The target was a DUF1653 domain-containing protein from Clostridiaceae.

Target sequence: MDRTIKPGRYRHFKGNWYVVEGTATHTETEELLVIYSPEDKEKRLFARPLTMFIEAVPDGKENPTGQARRFMHEDEV

Starting minibinder sequence: SSIEELREQLFELAQKLLSIILKSGKNGKLPKELLDKATDAFQDVMDVIDSDNREELEKAKNQAEKVLKEVAKS

Structure prediction before any mutation:
């Protein structure tokens, strides 16, 4: 069950950078949500299910960075 | 609408889509095809929400609105 997310900076496959603040458990569904914010724009907290955060870039999507996963930690970029 | 107004609209649409996805994943009542469309729309919105490209923002908005209408009918 427990899926940890490495803290720090992540690059989205379109090139924007985000900071992962941590995870939250959705109280009604128990879904684990990654909480993150844009690194260099107006700070707003976004929530994305962990499974969607860590998935591969879907086939057919425009992928300017060419990276394999939707978000990649700065150590993997 | 300005780029920033489009981003606010997209954020609101994303919140609605995420609520549907989470609730349907829990109770399984939404047809799989429609759940997949809602998931795709949510991911597309969140993938472009920080873009400065109006065309990308409007495309994601139109997809999200269409899916929300389909969910409301189901």

All structures and effects on binding described here were computed by a structure prediction model, and none was measured in a laboratory.

## Variant 1: T39D

The T39D form of the binder was predicted to grip the target far less tightly than the starting design. Thr39, on the binder's second helix, lay against target Met52. Aspartate kept that contact and added salt bridges to target Arg48 and Arg70, but the binder shifted. Despite some new contacts elsewhere, binder Glu8 and Phe11 left target Arg44, and binder Leu18 left target Pro49. In this setting the losses apparently outweighed the gains, and the starting design was retained.

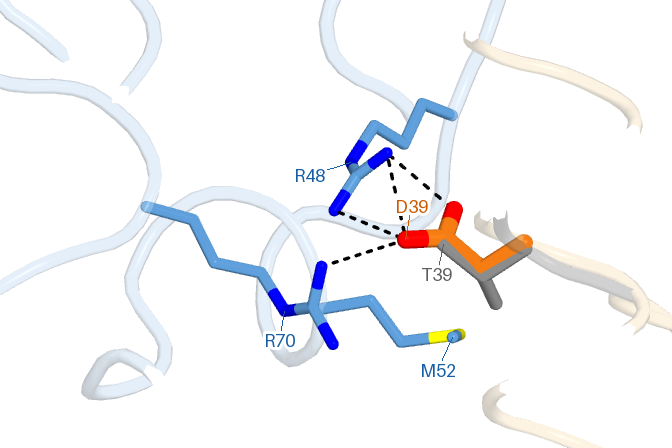
T39D near target Arg48, Met52 and Arg70 (blue), with the old side chain in gray, the new one in orange and the old binder overlaid on the new pose. The close-ups each come from a single predicted structure, whose polar contacts are dashed; only those that persist from model to model count as bonds in the text.

## Variant 2: M46F+D47E

M46F+D47E likely made the binder much looser than the best design so far. On the second helix, Met46 had touched target Phe46 and Arg48, whereas phenylalanine reached only the former. Glutamate at binder position 47 preserved salt bridges to target Lys61 and Arg70 but lost the bridge to Arg48 and the hydrogen bond to His12. Disengagement from Arg48 may explain the decline, although this variant could not apportion it between the mutations. Neither was kept.

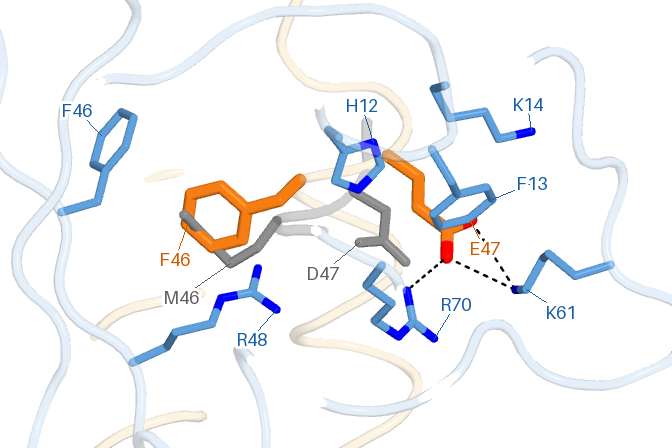
M46F+D47E with target His12, Phe46, Arg48, Lys61 and Arg70.

## Variant 3: L22V

Predicted binding worsened with L22V, which was discarded. Leu22, on the binder's first helix, rested against target His26 and Glu31. Valine still met His26 but exchanged Glu31 for Thr29, suggesting that the longer leucine filled this surface better.

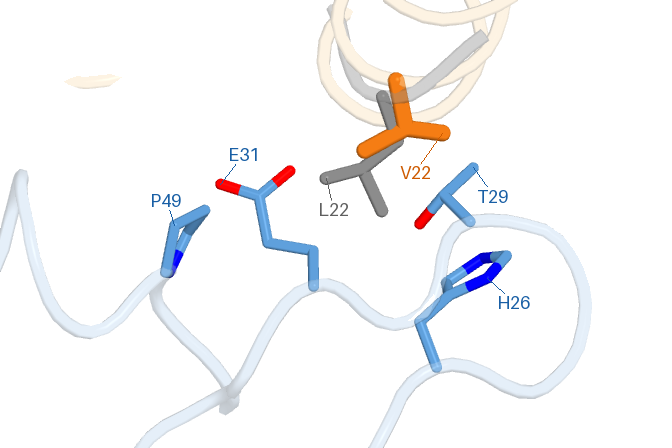
L22V with target His26, Thr29, Glu31 and Pro49.

## Variant 4: D44E

Versus the best design so far, D44E bound about equally well in the model and was not adopted. Either acid at this second-helix position formed a salt bridge with target Lys61, whose flexible side chain probably accommodated the extra methylene group.

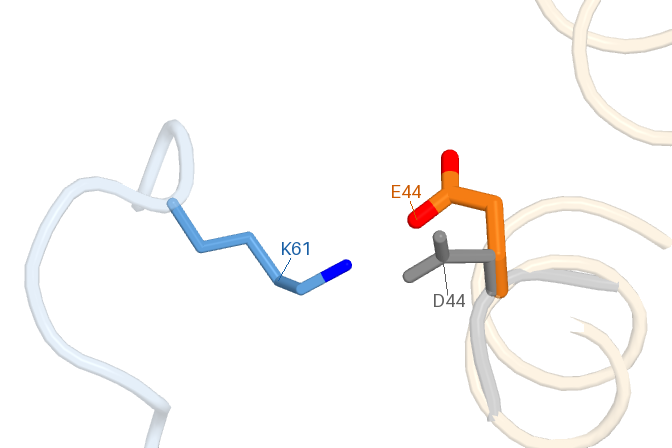
D44E beside target Lys61.

## Variant 5: D47E

The D47E form was computed to hold the target much less tightly and was rejected. Binder Glu47 retained salt bridges to target Lys61 and Arg70 and gained one to Lys14, but again lost the bonds to His12 and Arg48. With charge unchanged, the likely cause was a longer side chain misplacing the carboxylate. This mutation alone was thus sufficient for a large decline like that of variant 2.

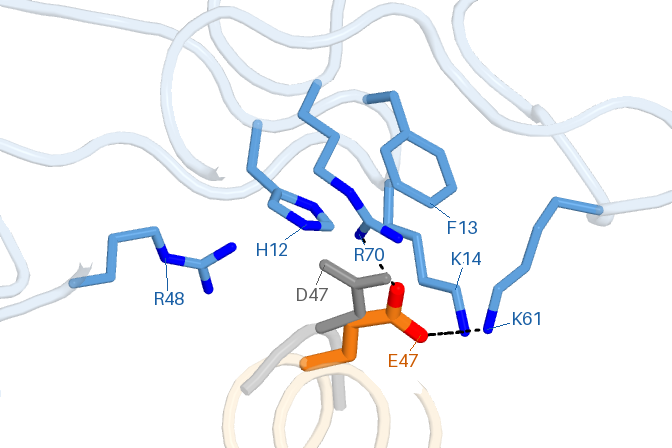
D47E among target His12, Lys14, Arg48, Lys61 and Arg70.

## Variant 6: D47N

D47N likely produced a far looser binder than the best design so far and was also rejected. The model could not place this variant reliably, so its contacts could not be read. Asparagine resembles aspartate in size but is neutral, and presumably could not replace the salt bridges from binder Asp47 to target Arg48, Lys61 and Arg70.

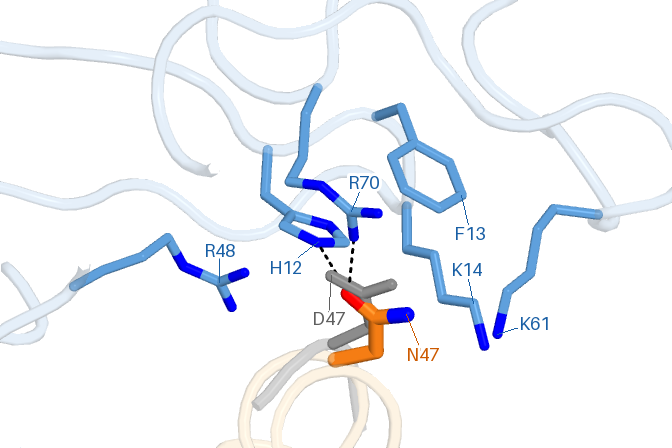
D47N with target His12, Arg48, Lys61 and Arg70.

## Variant 7: L18V

Modelled binding declined with L18V, so leucine stayed. Both residues at this first-helix position touched target Pro49, while binder Asp50 lost contact with target Lys41. That loss had carried no evident cost in variant 4, so the contacts did not explain the result.

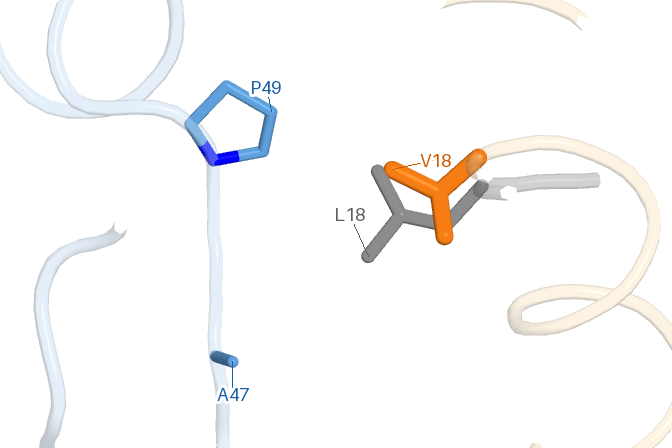
L18V beside target Ala47 and Pro49.

## Variant 8: K26H+I49M

Compared with the best design so far, K26H+I49M was predicted to bind about as well. On the first helix, histidine kept the contact of Lys26 with target Thr29 but lost its hydrogen bond to the backbone of target Glu28. On the second, methionine replaced isoleucine against target Phe46, preserving a hydrophobic contact. Both positions appeared tolerant, although opposing effects could have cancelled. Neither mutation was carried forward.

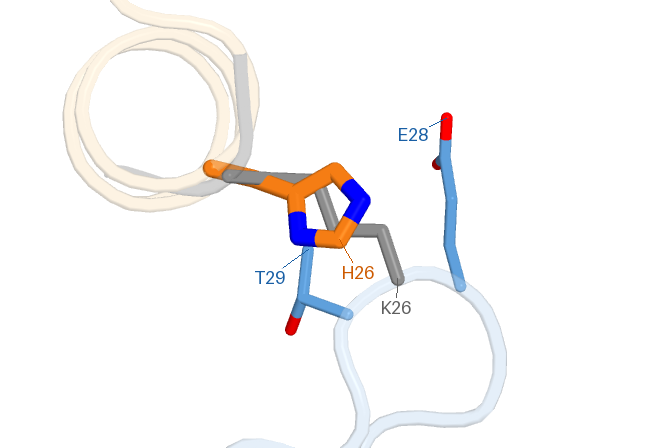
K26H beside target Glu28 and Thr29.

## Variant 9: E8D+L18F

The E8D+L18F form was expected to grip the target far more weakly and was dropped. Both mutations lay on the first helix. Asp8 maintained the salt bridge to target Arg44, and Phe18 touched target Leu33 as well as Pro49, while binder Thr39 separated from target Met52. The bulky ring or the shorter acid may have strained the fit, but the contacts gave little explanation for so large an effect.

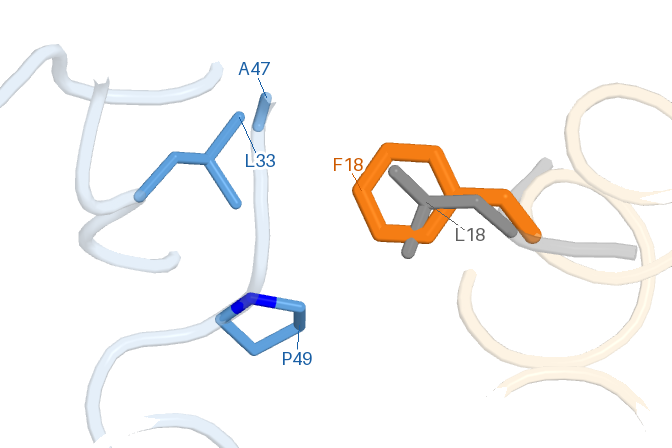
L18F with target Leu33, Ala47 and Pro49.

## Variant 10: Q43Y+M46L

Q43Y+M46L likely loosened binding greatly relative to the best design so far. On the second helix, Gln43 had hydrogen-bonded to target Arg48 and Glu55; tyrosine lay against Arg48, Pro49 and Met52 without those bonds. Binder Leu46 touched target Phe46 but lacked methionine's contact with Arg48. Binder Leu18, Ile21 and Leu22 also lost contacts, suggesting that the pair disturbed the seating of both helices. It was discarded.

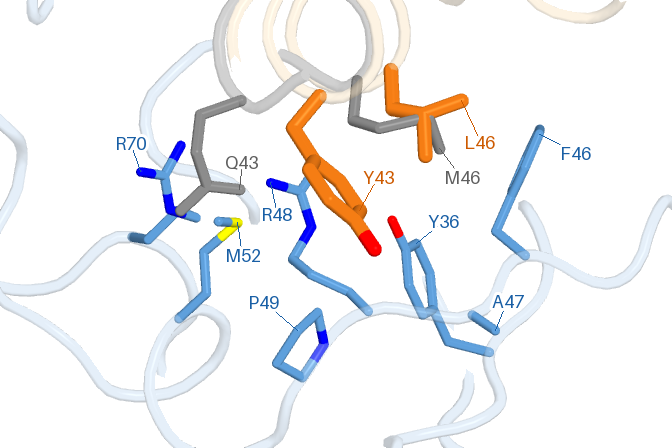
Q43Y+M46L with target Phe46, Arg48, Pro49 and Met52.

## Variant 11: I21V

Computed binding held roughly steady with I21V. Ile21, on the first helix, had rested on target Met52, which valine only grazed, and binder Thr39 also lost contact with that methionine. Close packing here therefore seemed dispensable. The starting sequence remained the best design so far.

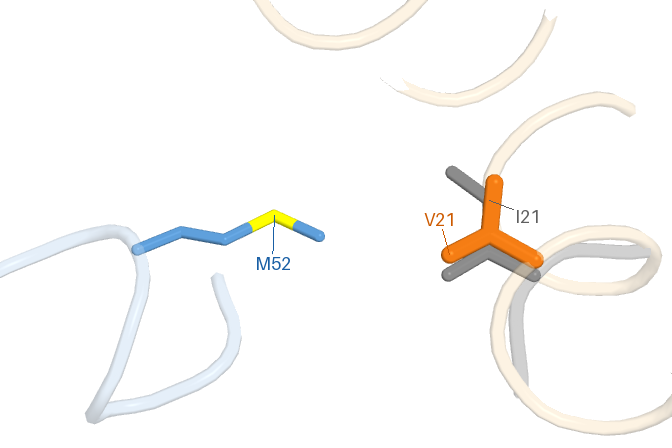
I21V near target Met52.

## Variant 12: G25R+D50V

Versus the best design so far, G25R+D50V was predicted to bind better. Gly25, on the first helix, had made no stable target contact, whereas arginine formed a salt bridge with target Glu31 and a hydrogen bond with Thr51. In the loop after the second helix, Val50 gave up aspartate's hydrogen bond to target Tyr18 but lay against Asn16 and Pro38 as well as Tyr18 and Lys41. The new polar bonds, the broader packing or both could have been responsible. Both mutations were carried forward.

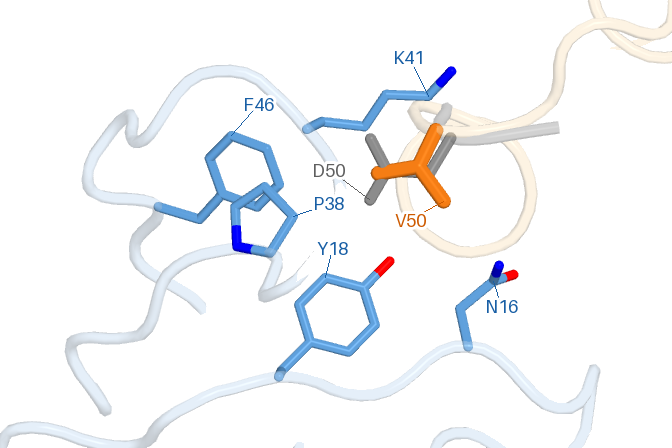
D50V with target Asn16, Tyr18, Pro38 and Lys41.

## Variant 13: I20V

The I20V form gripped the target about as tightly as its G25R+D50V parent in the model and was not kept. Neither side chain at this first-helix position consistently touched the target, which probably explained the indifference.

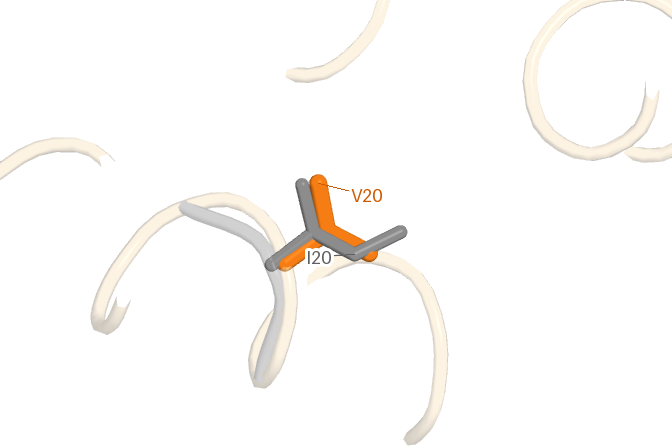
I20V, with no target residue close enough to be drawn.

## Variant 14: T39K+D40E

T39K+D40E likely left the binder neither tighter nor looser than the best design so far. On the second helix, Lys39 met target Met52 as threonine had, and neither acid at position 40 had a stable partner. Binder Met46 lost a backbone hydrogen bond with target Arg48, and binder Asp47 its salt bridge to target Lys61, without apparent net cost. The pair was not adopted.

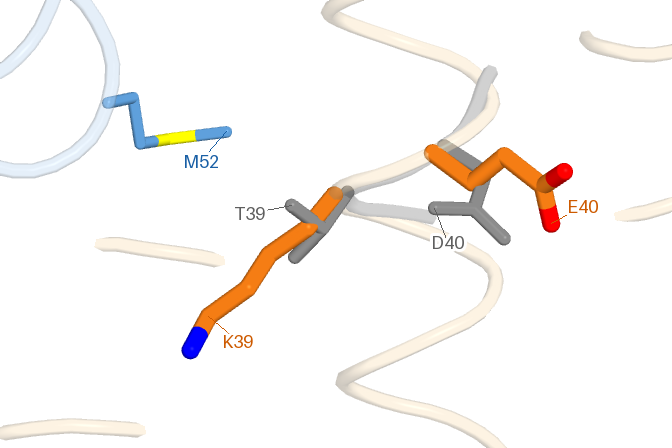
T39K+D40E near target Met52.

## Variant 15: D47Q

Predicted binding weakened with D47Q, which was rejected. Binder Gln47 touched target His12 and Lys14 but lacked aspartate's hydrogen bond to His12 and its salt bridges to Arg48, Lys61 and Arg70. Together with D47E and D47N, this suggested that the site needed both negative charge and a short side chain in this pose.

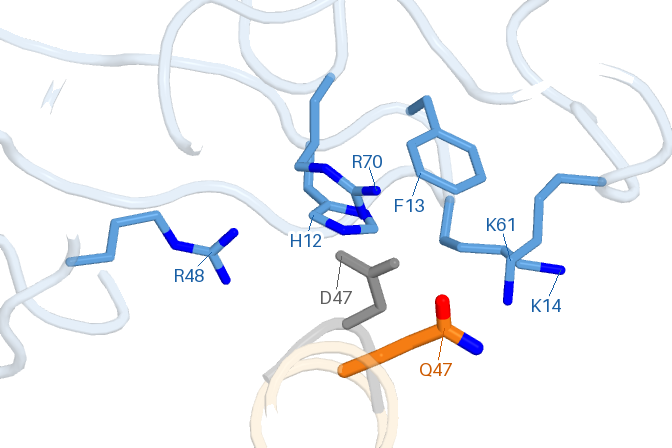
D47Q among target His12, Lys14, Arg48, Lys61 and Arg70.

## Variant 16: F11W

Against the best design so far, F11W was computed to bind about equally well, and phenylalanine was retained. Both rings at this first-helix position lay against target Arg44 and Phe46. With some contacts gained and others lost elsewhere, the larger ring seemed to fit without adding benefit.

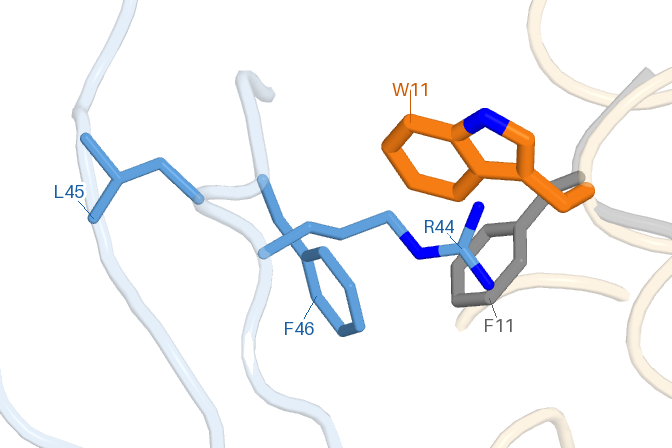
F11W with target Arg44, Leu45 and Phe46.

## Variant 17: T39D

The T39D form, now built on G25R+D50V, was predicted to grip the target more tightly and was kept. As in variant 1, binder Asp39 preserved threonine's contact with target Met52 and added salt bridges to Arg48 and Arg70, and the pose shifted. This time binder Glu4 gained a salt bridge to target Arg44, binder Ala14 met target Phe46, and binder Leu18 moved from target Pro49 to Ala47. Binder Arg7 also moved away from the like-charged target Lys41, although binder Phe42 lost contact with target Arg48. Only G25R+D50V distinguished this variant from the first, so one or both of those mutations presumably allowed a more favorable rearrangement.

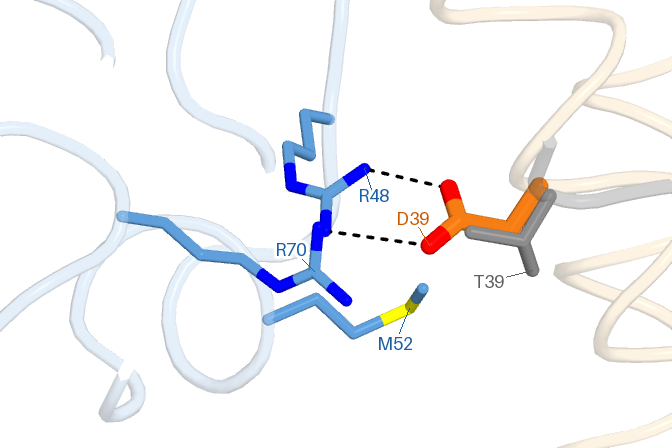
T39D with target Arg48, Met52 and Arg70, the old binder overlaid on the new pose.

## Final design

The best design overall carried G25R+T39D+D50V. It was predicted to bind far better than the starting design, with a confidently modelled interface.

Final sequence: SSIEELREQLFELAQKLLSIILKSRKNGKLPKELLDKADDAFQDVMDVIVSDNREELEKAKNQAEKVLKEVAKS

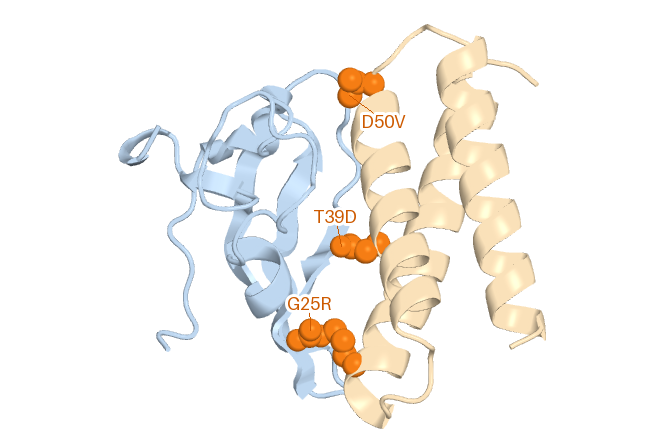
The whole final complex, with the target in pale blue, the binder in pale orange and the side chains of G25R+T39D+D50V as orange spheres.

## What the predictions favored

The predictions favored a short acidic side chain facing target Arg48 and Arg70. Binder Asp47 initially filled this role. In the final pose Asp39 took over, while Asp47 paired with target Lys14 and binder Gln43 hydrogen-bonded to target His12 and Tyr18. Complementary charges also joined binder Glu4 and Glu8 to target Arg44, binder Asp40 to target Lys61, and binder Arg25 to target Glu31.

Hydrophobic residues carried much of the remaining interface. Binder Phe11, Ala14, Phe42, Met46 and Ile49 surrounded target Phe46, binder Val50 lay against target Pro38, and leucine was preferred to valine at binder positions 18 and 22.

Before the pose changed, the predictions disfavored lengthening or neutralizing binder Asp47, as well as the pairs E8D+L18F and Q43Y+M46L. They also argued against introducing binder Asp39 alone: its salt bridges accompanied better predicted binding only in the design that already carried Arg25 and Val50.